Designing a nanobody against bleomycin resistance protein

An arginine stands out from a loop of bleomycin resistance protein from Pseudomonas, flanked by a valine and a proline. Its charged tip and long hydrocarbon stem offer our binder, a nanobody, two kinds of chemistry. All structures and binding effects here come from prediction, with nothing tested at the bench.

Target sequence: MHYNQLVPELNITNLAESLSFYTAILGFEIKYQRTNPDFAFLELNGAQLMLEEIQPDSWLMGELVRPFGRGMNLSIECPDLAAIAANIHASGIALFEELHEAWYATDDGEFGQRQLLVADPDGYLLRLTEEIGKRPLA

Starting nanobody: EVKLVESGGGLVQPGGSLRLSCAASGSSSNILSFGWYRQTPGKQRDLVADIFGGISPLYGDSVKGRFTISRDNTKNTVYLQMNSLKPEDTAVYYCYGFFAREGEYWGQGTQVTVSS

Predicted starting complex, target first:
């Protein structure tokens, strides 16, 4: 099993509910699971996440009030963002930000991506992106 | 302005029931988290129940099976049905809402007293 240099671990309230979101809606693959506590290691397009159900001895910096993970978001490059957006809409989950296009200045032009923002079942904010490509300086 | 207005608290005998309501007003943005916390003097605030994103409710361990949270999106109102009340449920109950654009808001609290 290859681990990325940085792998976020999200403390969550219900693994079954979180797995339904990350796998069925977002297309993550479960690489492995454990129990005691309930835990899953997920991967999508090289991005890796760990999900662990909160226990009395969990490493928490303080009280958790939903939405969890305030002050951060996870940016995840996705190969087919339009398909993911359709899954989210079909599920009835509201987006934090709708799918939109953004262009950034580079040395020789602009770099573009599509992105949307969605909260997971505990409120962890995900910024899902798909590279559009480059265009020349105007 | 965003407001959360609680109602339904009061005095009840052990084994009794109460229903709390909390109405949200002053925002058109989605309410991502909507629910109830409680606090007794000298103790930390505890989760009672919370609905996030319209998904399965989350309950505090001490109230599971006795309390039920529900949400009426047409009235922007969350309800807490409290059954089989015990003296240890005595607390100030605070409505909590997290609005997508405005952030978190707390109600002023309603007292629930369970006295034998």
């Amino acid at each position: 099993m290859h681990y990325n240099q940085l792998v976020p671990e999200l403390n969550i309230t219900n693994l079954a509910e979180s797995l339904s979101f990350y796998t069925a809606i977002l297309g993550f693959e479960i690489k492995y699971q454990r129990t005691n506590p309930d835990f899953a290691f997920l991967e999508l397009n090289g991005a890796q996440l760990m999900l662990e159900e909160i226990q009395p001895d969990s490493w928490l910096m303080g009280e958790l009030v939903r939405p969890f993970g305030r002050g951060m978001n996870l940016s995840i490059e996705c190969p087919d963002l339009a398909a993911i957006a359709a899954n989210i809409h079909a599920s009835g989950i509201a987006l934090f930000e709708e799918l939109h296009e953004a262009w950034y200045a580079t040395d020789d032009g602009e770099f573009g991506q599509r992105q949307l923002l969605v909260a997971d079942p505990d409120g962890y904010l995900l910024r899902l992106t798909e590279e559009i490509g480059k265009r020349p300086l105007a | 302005e965003v407001k959360l207005v609680e109602s339904g608290g009061g005095l009840v005998q052990p084994g009794g029931s109460l229903r709390l309501s909390c109405a949200a007003s002053g925002s058109s943005s989605n309410i991502l988290s909507f629910g109830w916390y409680r606090q007794t003097p000298g103790k930390q605030r505890d989760l009672v129940a919370d609905i996030f994103g319209g998904i399965s409710p989350l309950y505090g361990d001490s109230v599971k099976g006795r309390f039920t949270i529900s949400r009426d999106n047409t009235k922007n109102t969350v309800y807490l049905q409290m059954n089989s009340l015990k003296p240890e449920d005595t607390a100030v109950y605070y409505c909590y809402g997290f609005f997508a654009r405005e952030g978190e808001y707390w109600g002023q609290g309603t007292q629930v007293t369970v006295s034998s």

Numbering runs sequentially along each chain. The arginine is target R66, and the binder initially surrounds it with S33, D50, F52, L58 and Y96. Every substitution is in the binder, and each mutant is compared with the baseline, the best design so far.

True or false: Y96→V is predicted to cost some binding. False; the prediction holds level, and Y96 stays. In CDR3, the tyrosine rests on target V65 and hydrogen-bonds to R70 and the R66 backbone. Valine makes no lasting contact, but new contacts elsewhere, with target L95 and F96, may compensate.

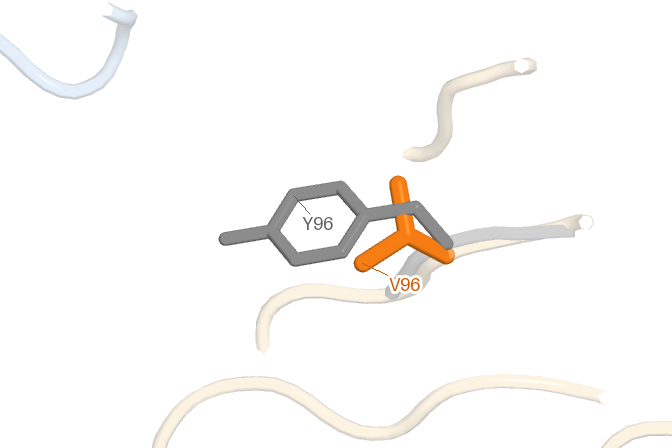
Y96→V, with no target residue near enough to draw; close-ups show old side chains in gray, new ones in orange and target residues in blue. Only one of the repeated predictions is pictured each time, with dashes for its possible hydrogen bonds; some don't hold up in repeat predictions, and the text doesn't count them.

Is D50→Y favourable or unfavourable in the model? Unfavourable, so D50 stays. This CDR2 aspartate forms a salt bridge with target R66, whereas tyrosine only lies against it. The binder shifts, and its framework loses contact with target E63 and V65. Trading a complementary charge for bulk is the likely cause.

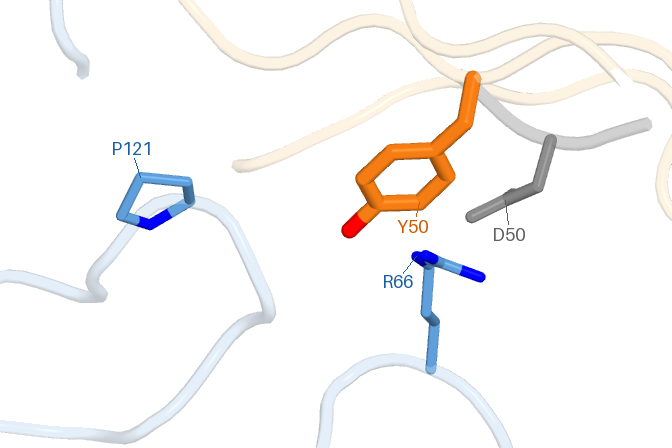
D50→Y with target R66 and P121.

Assume S33→V is introduced. Is binding predicted to drop? No, it is predicted to rise, and V33 joins the baseline. The CDR1 serine touches target R66 and hydrogen-bonds to its backbone. Valine keeps only the packing, which suggests that a nonpolar neighbour for the arginine's stem is worth more than that bond.

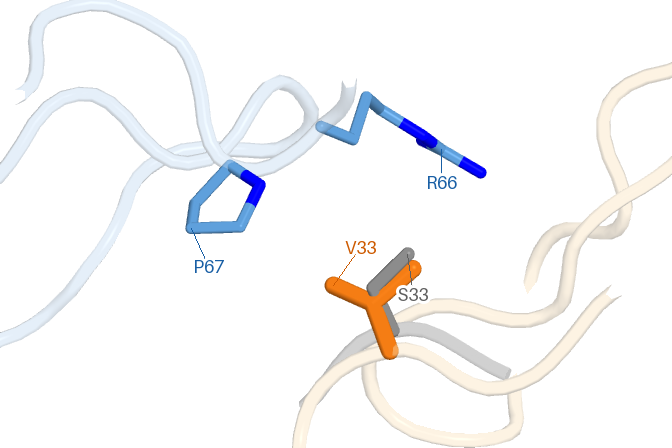
S33→V with target R66 and P67.

How would you describe the predicted impact of L58→A? Negative, most likely, and L58 is kept. The CDR2 leucine lies against target T13 and R66, while alanine only grazes R66. The longer side chain apparently supplies useful cover.

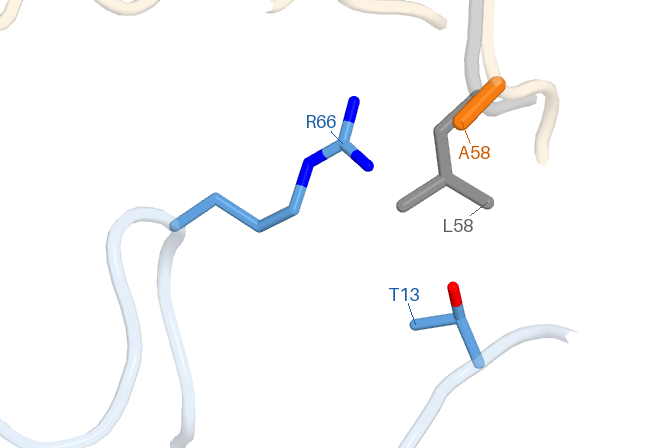
L58→A with target T13 and R66.

True or false: S56→T weakens predicted binding. False; it is about the same, and S56 remains. The CDR2 serine hydrogen-bonds to E17 on a target helix. Threonine hardly reaches E17 despite its own hydroxyl, so this bond seems to add little.

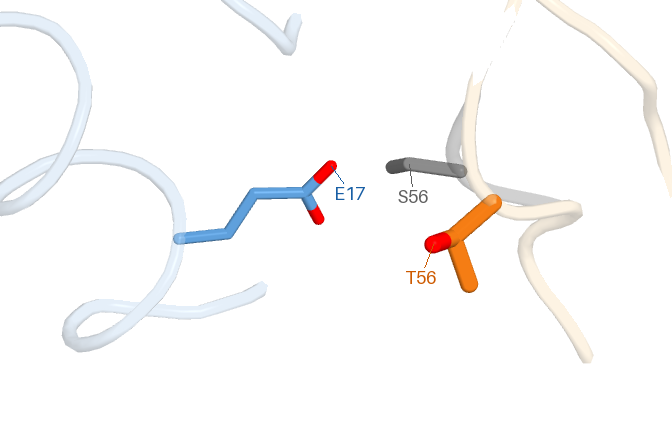
S56→T with target E17.

Should F52→L be favourable or unfavourable for computed binding? Favourable, and L52 is carried forward. The CDR2 phenylalanine contacts target R66, P121, D122 and G123, and leucine keeps most of this. Meanwhile binder L32 and V33 reach target P67, and binder I55 meets target I93. The smaller side chain may let its neighbours settle closer.

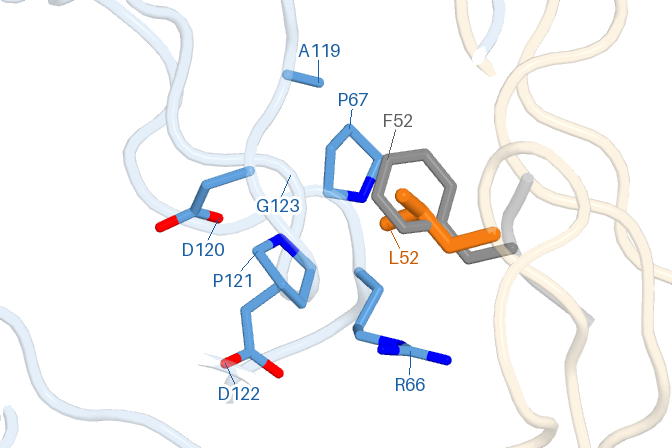
F52→L with target R66, P67 and A119 through G123.

Suppose we make I55→K. Does predicted binding fall? No, it stays level, and the baseline is unchanged. The CDR2 isoleucine touches target I93. Lysine gives that up and merely brushes target E17, without a salt bridge. Isoleucine's contact appears modest, and the added charge brings no evident benefit.

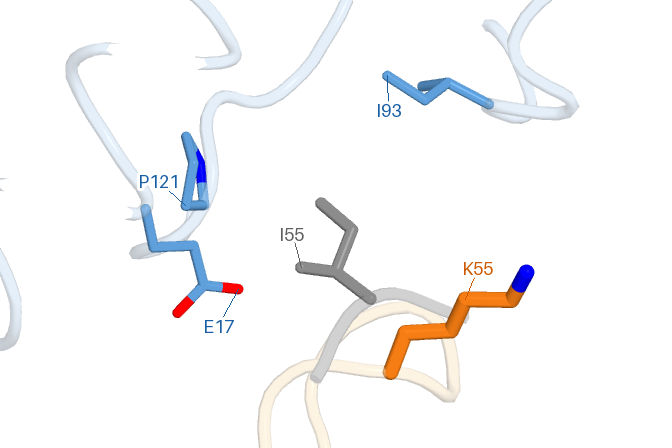
I55→K with target E17, I93 and P121.

What impact is Y96→F expected to have? Negligible, most likely, so Y96 stays. Phenylalanine still rests on target V65 but lacks the hydroxyl that bonds to R70 and the R66 backbone. Binder S56 also loses its bond to target E17. As with valine, the tyrosine's hydrogen bonds look dispensable.

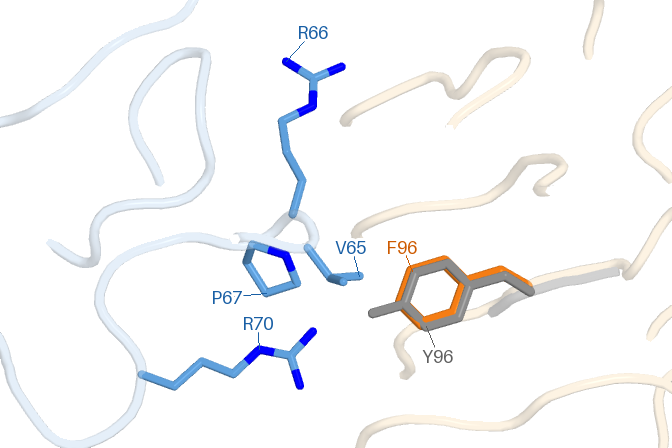
Y96→F with target V65, R66, P67 and R70.

True or false: I55→F loses binding in the model. False; it gains, and F55 enters the baseline. Where isoleucine reaches only target I93, the ring also meets E17, F21, D120 and P121. It probably fills a partly hydrophobic hollow that neither isoleucine nor lysine takes advantage of.

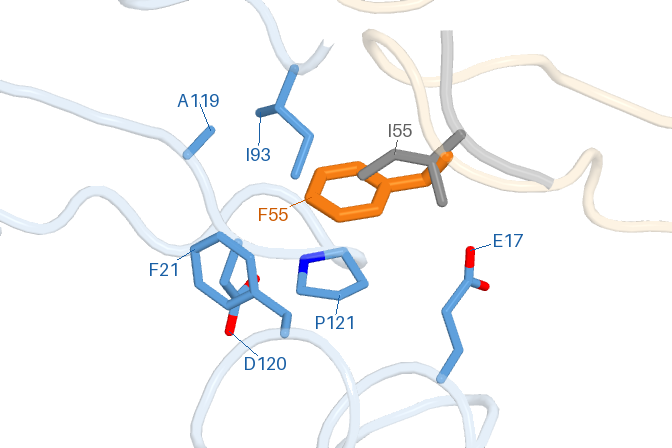
I55→F with target E17, F21, I93, D120 and P121.

Is F55→G predicted to be favourable or unfavourable? Unfavourable, and F55 is retained. Glycine gives up the ring's packing and only skims target E17. Binder L52 also comes away from target P121, D122 and G123, so the ring may steady the neighbouring part of CDR2 as well.

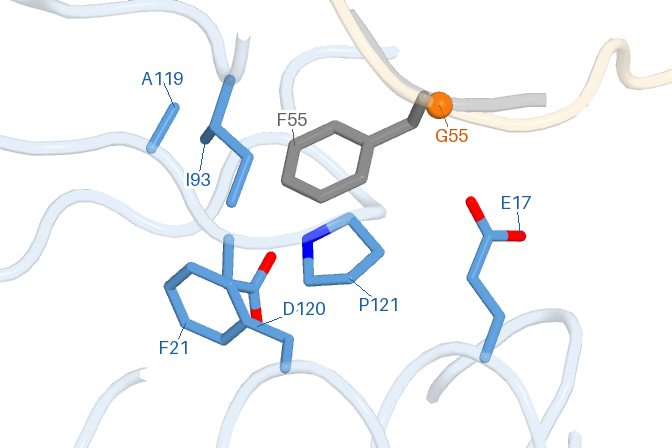
F55→G with target E17, F21, I93, D120 and P121.

Assume N30→T, G54→I, F98→Y and A100→I are introduced together. Is binding predicted to drop? No, it is predicted to rise, and all four are carried forward. In CDR1, T30 just brushes target A94, where asparagine had no lasting contact. In CDR2, I54 lies on target G92 and I93, where glycine only grazed G92. In CDR3, Y98 keeps the phenylalanine's contact with target P67 but trades R70 for F96, and I100 touches F96 as alanine did. Binder L32 also moves from target P67 to F96. Broader nonpolar coverage is a plausible explanation, but this mutant cannot credit any single substitution.

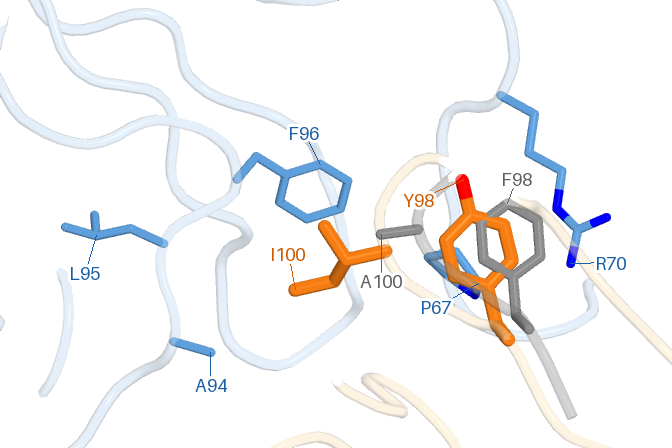
F98→Y and A100→I with target P67, R70, A94, L95 and F96.

How would you describe the modelled effect of E102→L? Probably negligible, and E102 stays. Neither side chain at this CDR3 position holds a contact with the target, so the added hydrophobicity presumably has nothing to work on.

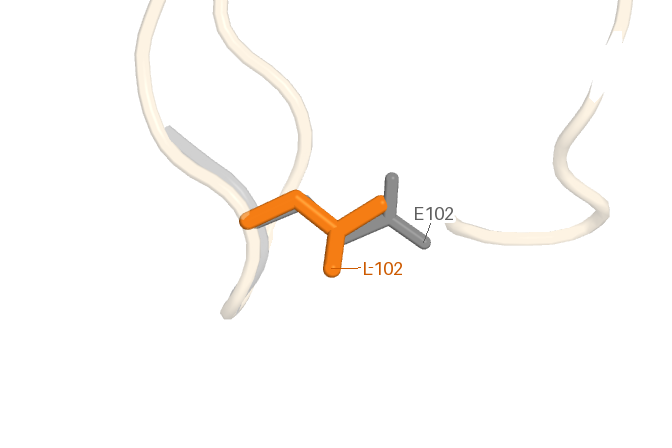
E102→L, with no target residue near enough to draw.

True or false: Y98→F costs predicted binding. False; binding is expected to hold, and Y98 remains. Both rings lie against target P67 and F96, so the hydroxyl seems unimportant. Binder R101 loses its salt bridge to target E97 without an evident penalty.

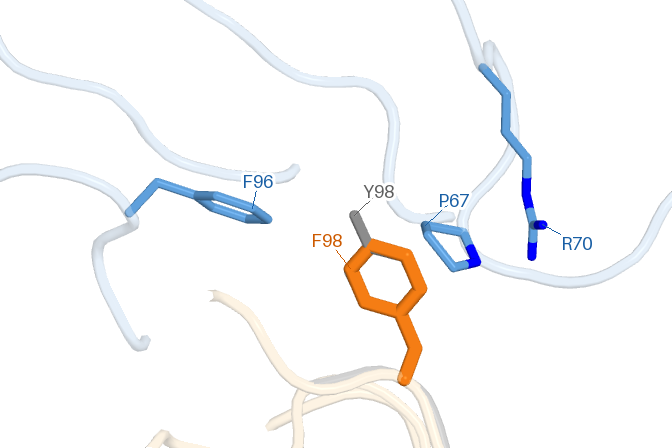
Y98→F with target P67, R70 and F96.

Does I54→V look favourable or unfavourable? Neither; the prediction is neutral, and I54 is kept. Valine covers target G92 and I93 as isoleucine does, suggesting that either branched nonpolar side chain suits this spot.

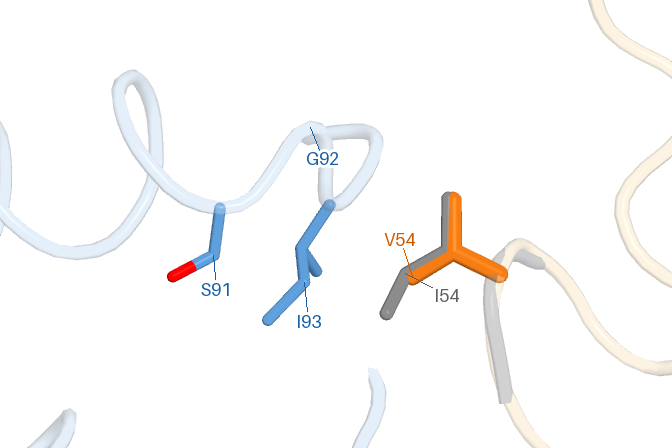
I54→V with target S91, G92 and I93.

Suppose R101→G is made. Is computed binding lower? No, it stays about level, and the baseline keeps R101. The CDR3 arginine forms a salt bridge with target E97, while glycine has no lasting contact. This bridge appears to contribute little, perhaps because water competes for its charges.

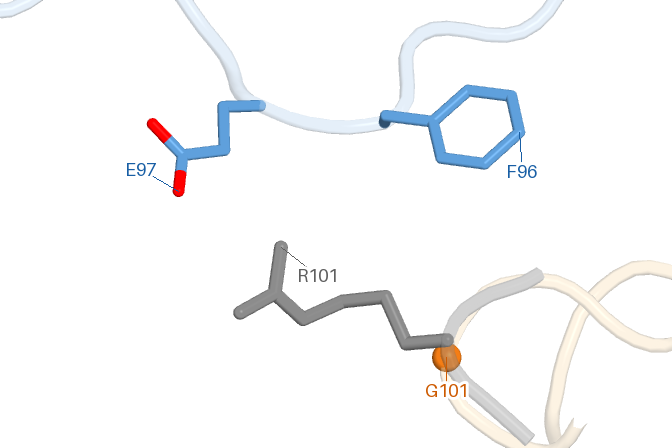
R101→G with target F96 and E97.

What is the predicted impact of I51→Y? Negligible, most likely, so I51 stays. Both side chains at this CDR2 position scarcely touch target R66. Binder L32 gains contact with target P67 while Y98 loses target F96, changes that may offset each other.

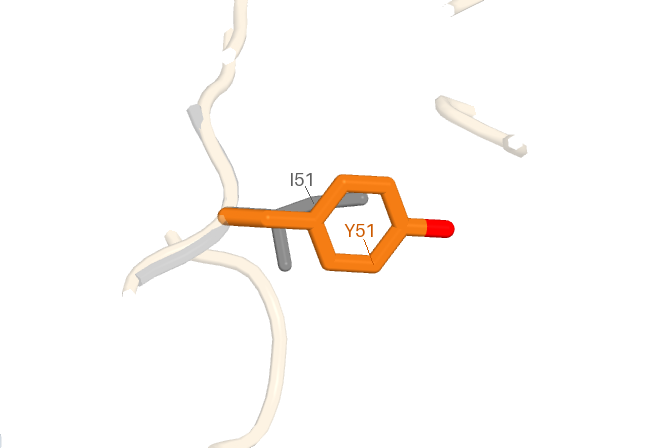
I51→Y, with no target residue near enough to draw.

The best design overall carries N30→T, S33→V, F52→L, G54→I, I55→F, F98→Y and A100→I. It is predicted to bind far better than the starting nanobody, with a confidently modelled interface.

Final nanobody: EVKLVESGGGLVQPGGSLRLSCAASGSSSTILVFGWYRQTPGKQRDLVADILGIFSPLYGDSVKGRFTISRDNTKNTVYLQMNSLKPEDTAVYYCYGYFIREGEYWGQGTQVTVSS

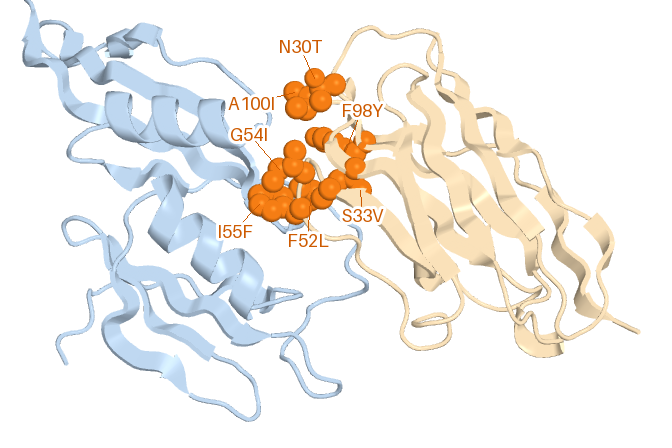
The final complex, with the target pale blue, the binder pale orange and side chains that differ from the start as orange spheres.

The predictions favour enclosing target R66 with a negative charge at binder position 50 and aliphatic side chains around it: valine at 33 and leucines at 52 and 58. They also favour an aromatic ring at 55, against target F21, I93 and P121. The best design adds a branched nonpolar residue at 54 over target G92 and I93, and L32, Y98 and I100 against target F96, although their separate contributions are unresolved.

Binder positions 51, 56, 96, 101 and 102 tolerate the substitutions tried, even where a hydrogen bond or salt bridge is lost. The changes the predictions advise against are replacing the charge at 50 with a bulky ring, trimming 58 to alanine and removing the side chain at 55.